Designing a minibinder against a cupredoxin domain

The target, a cupredoxin domain-containing protein from Betaproteobacteria: MIMQRIHAFLVPLLLTASLAVANGPAATAGPAVEVLIEEYKFKPADLKIKAGTTVKWVNKERRTSHSVLFTGPGGFESARFFPDESYSRKFDKPGIYPYTCGPHPEMLGKIEVVD

The starting binder, a helical design of 94 residues: GYTEEEVAAMSAEELLEAMQELIRELRREVRRARARGPRARPRFSDRLYMAYYLFRKRAERLQARELARGGFSRVFLEIVEAQQELAELLAAEQ

Predicted starting complex, target first:
Amino acid sequence: MIMQRIHAFLVPLLLTASLAVANGPAATAGPAVEVLIEEYKFKPADLKIKAGTTVKWVNKERRTSHSVLFTGPGGFESARFFPDESYSRKFDKPGIYPYTCGPHPEMLGKIEVVD
Amino acid sequence: GYTEEEVAAMSAEELLEAMQELIRELRREVRRARARGPRARPRFSDRLYMAYYLFRKRAERLQARELARGGFSRVFLEIVEAQQELAELLAAEQ
């Protein structure tokens, strides 16, 4: 009775739904350009893409969470994502988007978006 | 902080107790941050984030065992609630 309210199907989904998984749109499995994060570096650190491209940051560290903190005007910080988790962002507007990892500000990256 | 081996060996009761300790620690950090001002946010160390991650992984393995047995124990349901509270507390940094 009250166990049905706990949503047996949702309980598994809630436990498997990490903080990082919830921040993407119900997005296509379409091609995303990947940036790997390992050795406390964004690889590649500088990435040039066309407007409309989705970038997916994948945490390849074993023992560290990361975030993506956009430092330009209107910037924001992603939620932390853990080993083997990812964060994605679609870039629709041309421009230069410098970023860091919030807890590790020495980790520098940049997205250049062109038409 | 906790090692992967220590967490992997935890019972449901041990995991719940460890998660409750982490909740108390995160609450202290939130209170400390709020004392600095209404817009101040906590800055949680990598150790605290990794403890959350390891506990979540252990909870997922215990969930699989619960499902194989055909239902969730009361202790496991408390673990789910603790995980939700941990996620909410960590979101305070955002």

The site lies mainly on target loops, around Arg62 to Ser65, Glu77 to Pro83 and Gly102 to His104, with strand residue Glu85 and a hydrophobic N-terminal helix. All structures and outcomes here come from computation, and no affinity is measured. The starting binder has no reliably predicted pose.

1. How does predicted binding shift, if at all, with leucine 54 to tyrosine? It shifts upward. A pose now emerges, although this helix 3 tyrosine only grazes the target's Arg63, too little contact to explain the gain. The mutant becomes the best design so far.

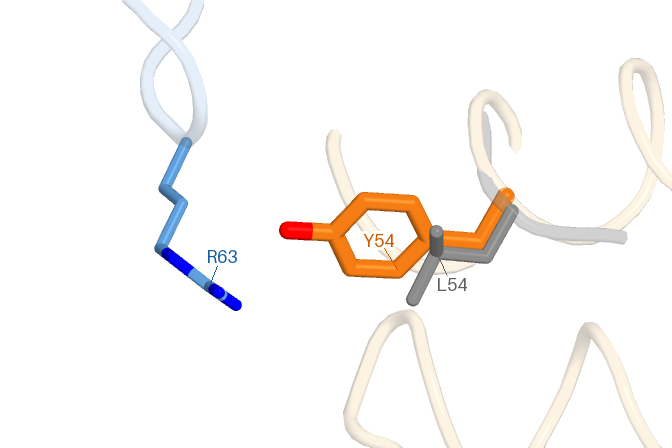
Leucine 54 to tyrosine near Arg63, with the old side chain gray, the new one orange and target residues blue. Throughout, dashed lines are the polar contacts of just the one model drawn; some don't hold up in repeat predictions, and the text doesn't count them.

2. Do tyrosine 53 to isoleucine and leucine 77 to glutamate leave predicted binding unchanged? No, it falls sharply, and no reliable pose remains. Tyr53 in helix 3 had rested on the target's Phe82 and Pro83, and Leu77 in helix 4 on its Leu10. Losing a ring or placing a charge against a hydrophobic surface could each be responsible.

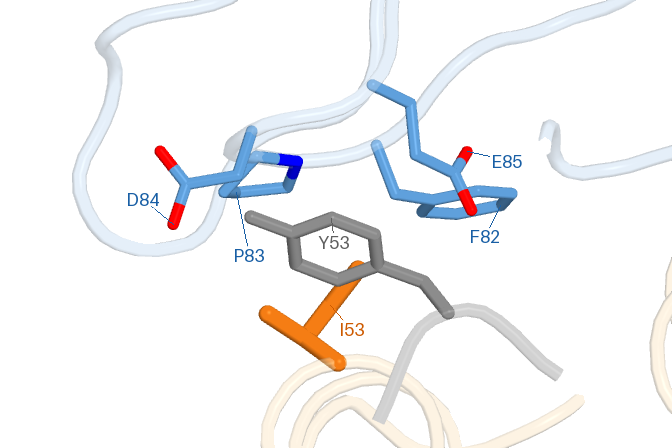
Tyrosine 53 to isoleucine beside target Phe82 and Pro83.

3. With glutamate 4 to lysine, glutamate 60 to tyrosine and phenylalanine 76 to methionine, is predicted affinity lost or gained? Much is lost, along with the pose. Glu4 had brushed the target's Arg63, Glu60 had no stable partner, and Phe76 lay against target Leu14. Charge repulsion or poorer packing may contribute.

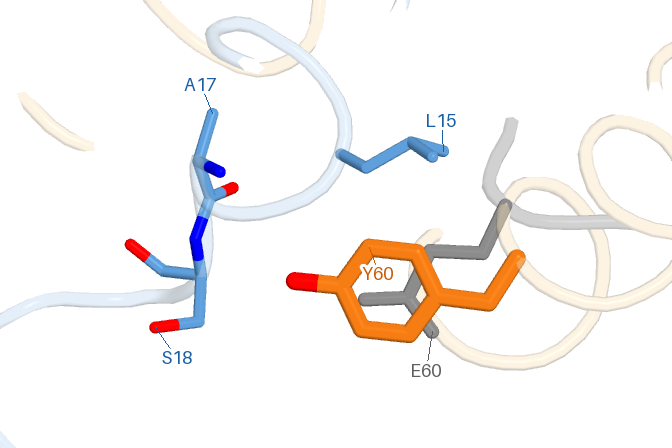
Glutamate 60 to tyrosine near target Leu15, Ala17 and Ser18.

4. Does the mutant with phenylalanine 44 to tryptophan, tyrosine 49 to tryptophan and glutamine 63 to valine outperform the best design so far? No, it is predicted to underperform. Loop position 44 loses its backbone hydrogen bond to target Arg80, Trp49 still covers target Arg80 and Phe82, and position 63 moves from target Leu14 to Val11. The binder's Asp46 trades target Ser65 for His104. The larger rings may fit this surface less well.

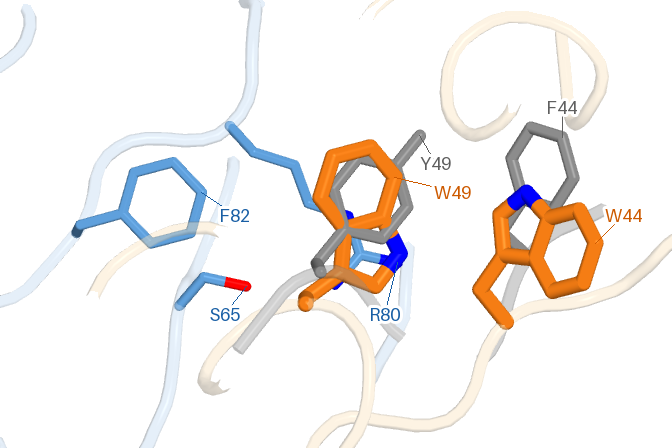
Tyrosine 49 and phenylalanine 44 to tryptophan, with target Ser65, Arg80 and Phe82.

5. Is leucine 77 to isoleucine likely to make the binder stickier? No, predicted binding is about the same. The side chain moves from Leu10 to Ile6 on the target's helix, while the binder's Phe76 picks up Leu10. Either hydrophobic shape seems acceptable, and leucine stays.

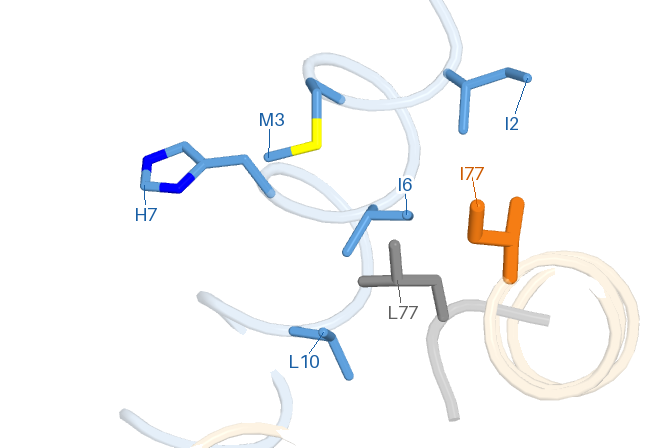
Leucine 77 to isoleucine near target Ile6 and Leu10.

6. Which way does predicted binding move with tyrosine 53 to leucine? Steeply downward, leaving no dependable pose. This lone mutation removes the ring lying on target Phe82 and Pro83. Flat rings stack well against phenylalanine and proline, so hydrophobicity alone appears insufficient here.

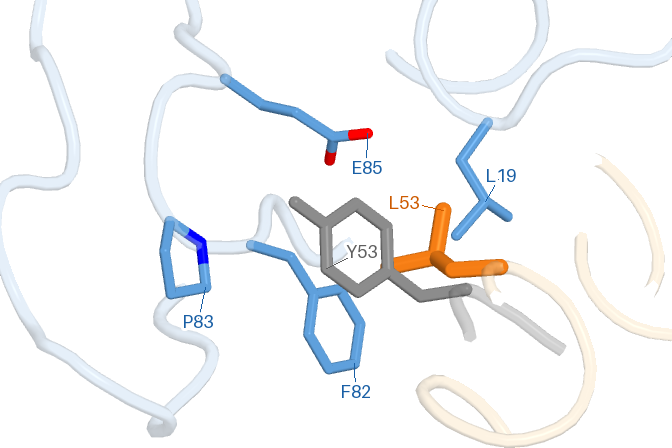
Tyrosine 53 to leucine beside target Phe82 and Pro83.

7. Does predicted binding hold steady with alanine 8 to arginine, tyrosine 49 to methionine and glutamine 63 to leucine? No, it rises greatly, and all three are carried forward. Position 8 has no stable contact either way. Met49 keeps the packing on target Arg80 and Phe82, and position 63 moves from target Leu14 to Leu15. As the pose shifts, the binder's Arg43 reaches Pro103, its Asp46 exchanges Ser65 for hydrogen bonds to Thr64 and His104, and its Glu5 loses a salt bridge to Arg63. Flexible methionine may let the binder settle better, but the credit cannot be divided.

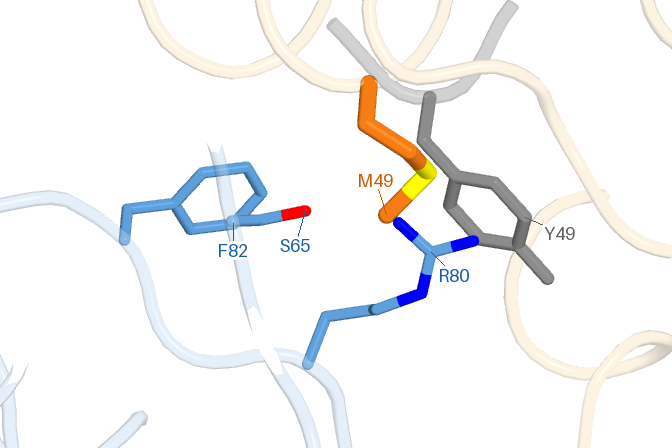
Tyrosine 49 to methionine with target Ser65, Arg80 and Phe82.

8. Do phenylalanine 72 to arginine, valine 80 to glycine and glutamate 93 to glutamine cost or add predicted affinity? They cost affinity, and the pose moves. The binder's Phe72 had packed on target Val11, and its Val80 on Val11 and Leu14; neither replacement holds on. Neutral Gln93 gives up the salt bridge to target Arg80, and glycine may also loosen helix 4.

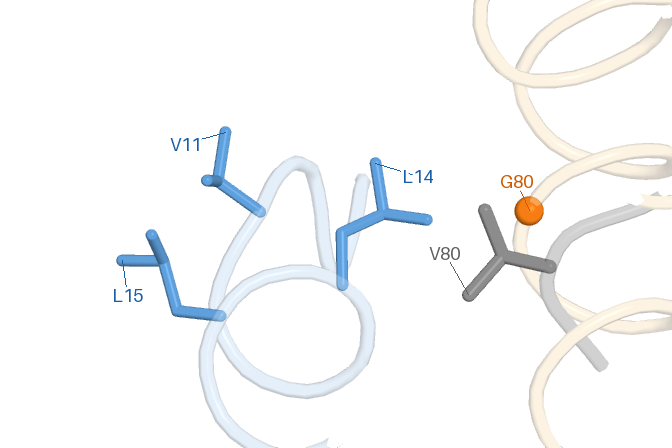
Valine 80 to glycine near target Val11, Leu14 and Leu15.

9. Does phenylalanine 44 to threonine beat the best design so far? No, it is predicted to do far worse. The backbone hydrogen bond to target Arg80 survives, but the pose shifts, and the binder's Asp46 loses target Thr64 while its Val80 gains Phe9. Phenylalanine may help shape this binder loop, which would also fit the setback involving tryptophan.

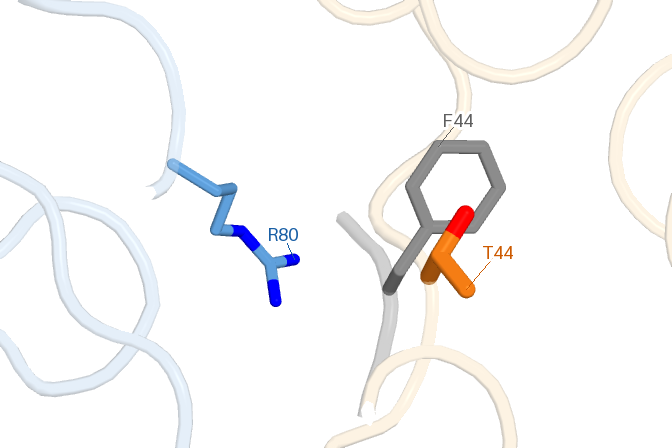
Phenylalanine 44 to threonine beside target Arg80.

10. Should we expect a stickier binder from tyrosine 53 to phenylalanine and glutamine 94 to threonine? Yes, it is predicted to be stickier, and both are kept. Phe53 preserves the packing on target Phe82 and Pro83, so the hydroxyl seems dispensable. The terminal residue leaves target Ala79, giving up a hydrogen bond, and rests on Glu77. The binder's Met50 loses target Phe82. Either mutation could supply the gain.

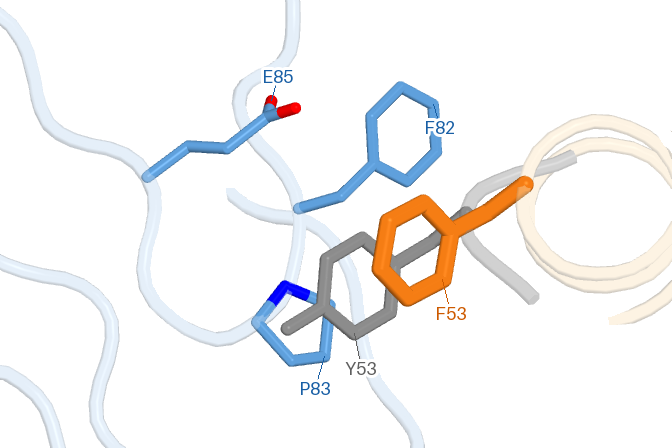
Tyrosine 53 to phenylalanine with target Phe82, Pro83 and Glu85.

11. How does predicted binding respond to threonine 3 to serine, methionine 19 to glutamine and glutamate 60 to phenylalanine? It drops steeply, with no trustworthy pose. None of the original residues had a stable target partner, so contacts do not explain this. Both mutants with a ring at position 60 fare badly, though each has other mutations.

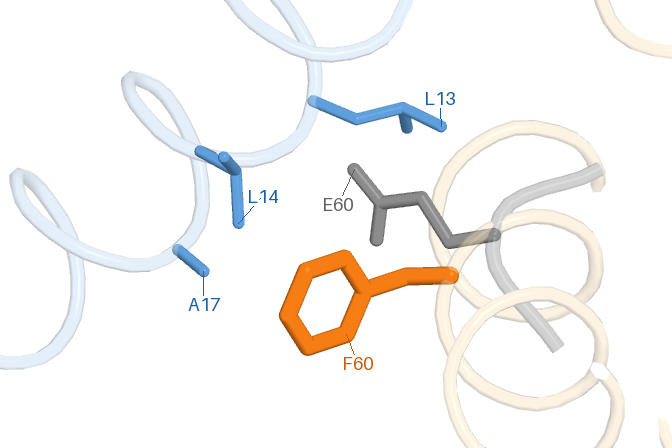
Glutamate 60 to phenylalanine near target Leu13, Leu14 and Ala17.

12. Is predicted binding unchanged by arginine 43 to leucine, phenylalanine 53 to histidine and tyrosine 54 to arginine? No, it plunges and the pose is lost. Arg43 had paired with target Glu77 and packed on Gly102 and Pro103, despite the like charge of Arg80 nearby. Leucine cannot form that salt bridge, histidine offers target Phe82 a smaller, more polar ring, and Arg54 may repel target Arg62 and Arg63.

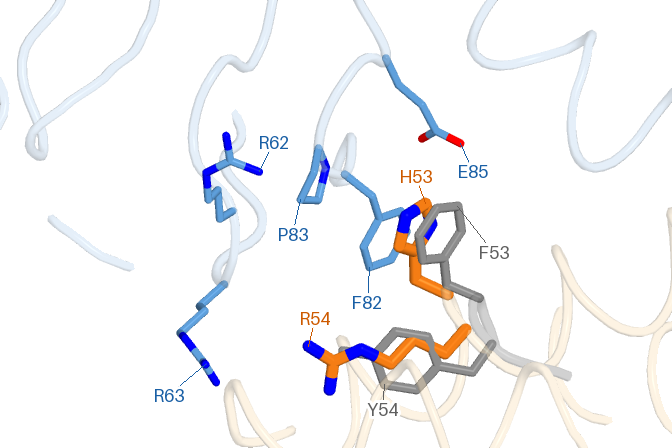
Phenylalanine 53 to histidine and tyrosine 54 to arginine, with target Arg62, Arg63, Phe82 and Pro83.

13. Does predicted affinity grow or shrink with arginine 43 to isoleucine, phenylalanine 53 to isoleucine and arginine 56 to asparagine? It shrinks greatly, again without a reliable pose. The arginines had formed salt bridges to target Glu77 and Glu85, respectively. Because the ring at 53 goes too, we cannot tell how much those bridges matter.

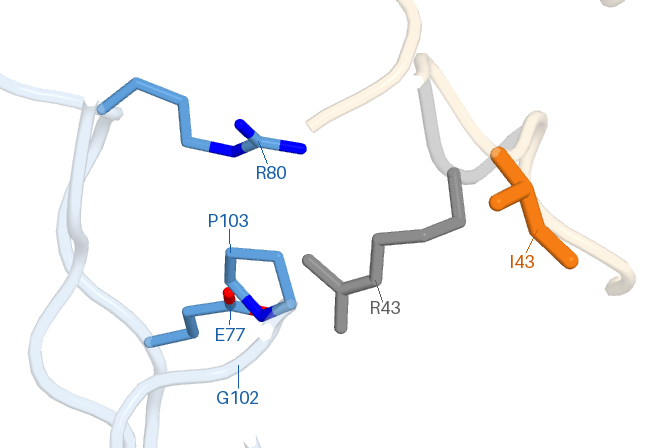
Arginine 43 to isoleucine, overlaid on the earlier design's pose, with target Glu77, Arg80, Gly102 and Pro103.

14. Does the mutant with tyrosine 52 to histidine, phenylalanine 53 to methionine and isoleucine 79 to alanine outdo the best design so far? No, predicted binding is far weaker. In a shifted pose, His52 and Met53 still touch target Phe82, but position 53 loses Pro83. Position 79 has no stable contact before or after. A flexible chain may be unable to replace the ring's broad face.

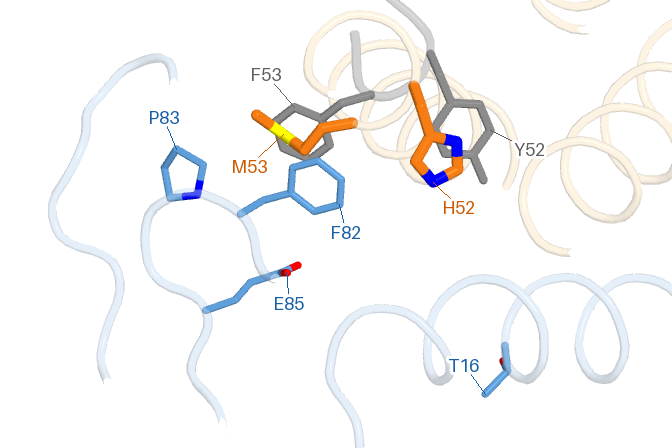
Phenylalanine 53 to methionine and tyrosine 52 to histidine, with target Phe82 and Pro83.

15. Are threonine 3 to serine and leucine 48 to aspartate likely to tighten binding? No, the prediction hardly changes, and neither is kept. Neither position engages the target, which may be why even a new charge in helix 3 is tolerated.

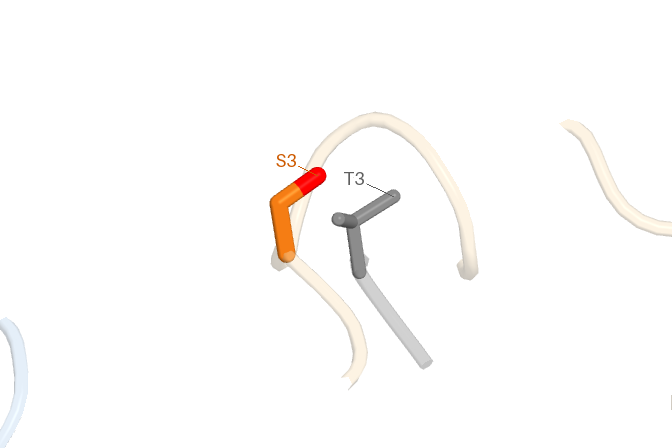
Threonine 3 to serine, with no target residue close enough to draw.

16. What shift is predicted for threonine 3 to serine alone? Essentially none, so threonine stays. This loop position has no lasting target contact with either residue. The collapse of mutant 11 therefore probably involves position 19, position 60 or both.

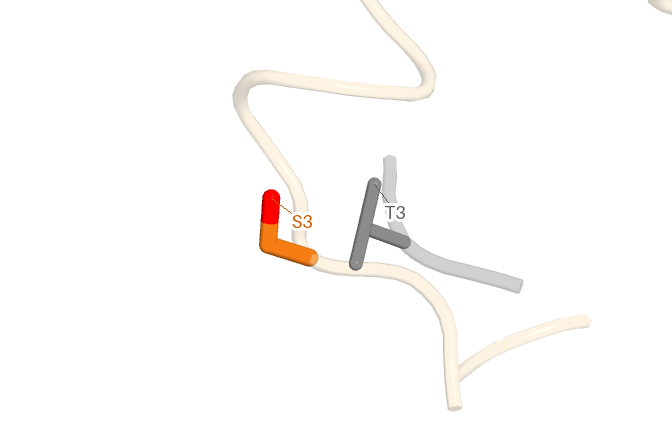
Threonine 3 to serine on its own, with no target residue in range.

17. Do methionine 49 to tyrosine and leucine 63 to phenylalanine leave predicted binding intact? No, it falls a long way. Tyr49 still packs on target Arg80 and Phe82, and position 63 now has no stable contact with either side chain. Yet the pose shifts, and the binder's Arg43 leaves target Gly102 and Pro103. This mirrors mutant 7, although position 49 again does not change alone.

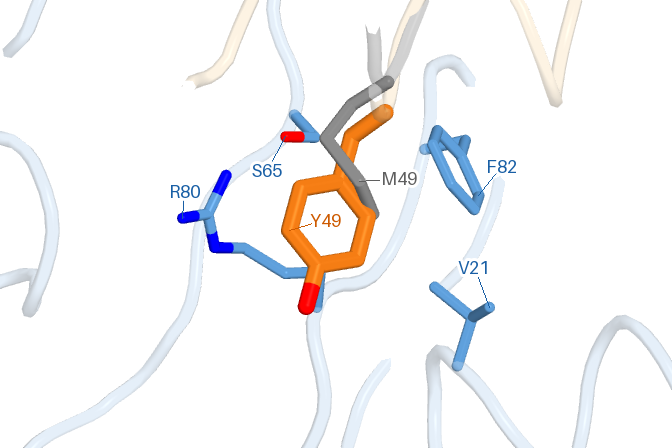
Methionine 49 to tyrosine with target Ser65, Arg80 and Phe82.

18. Is predicted affinity gained or lost with arginine 56 to tyrosine and threonine 94 to arginine? It is lost, by a wide margin. Tyr56 finds no lasting partner where arginine had paired with target Glu85, and Arg94 only skims the target's Glu77, on which threonine had rested. The missing salt bridge is a plausible cause, though it is not isolated.

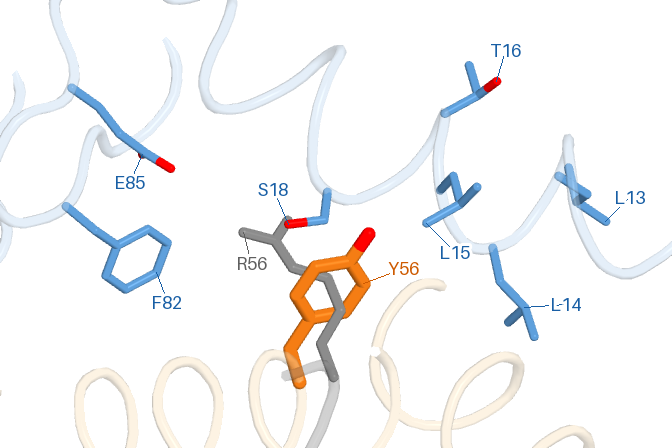
Arginine 56 to tyrosine with target Phe82 and Glu85.

The best design overall is mutant 10, which carries Arg8, Met49, Phe53, Tyr54, Leu63 and Thr94. It has a confidently modelled interface and is predicted to bind far better than the start.

Its sequence: GYTEEEVRAMSAEELLEAMQELIRELRREVRRARARGPRARPRFSDRLMMAYFYFRKRAERLLARELARGGFSRVFLEIVEAQQELAELLAAET

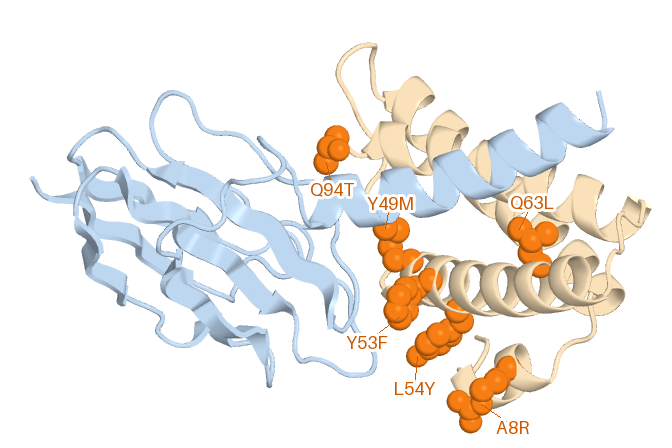
The final complex, with the target pale blue, the binder pale orange and side chains that differ from the start as orange spheres.

What does this target want? The predictions favor a hydrophobic cover for its Phe82 and Pro83, built from the binder's Met49, Met50, Tyr52 and Phe53. Position 53 does best with phenylalanine or tyrosine, and methionine at 49 accompanies better results than a large ring.

Around that core, they favor complementary charges: binder Arg43 against target Glu77, Arg56 against Glu85, and Asp46 and Glu93 against Arg80. Asp46 also hydrogen bonds to target His104, Phe44 holds Arg80 through its backbone, and a hydrophobic residue at 77 meets the target's N-terminal helix.

The clearest things to avoid are leucine at 53 and threonine at 44, each very costly alone in the predictions. Removing the salt bridges, stripping hydrophobic side chains from 72 and 80, or placing a ring at 60 also looks unfavorable, though that evidence comes only from combined mutations.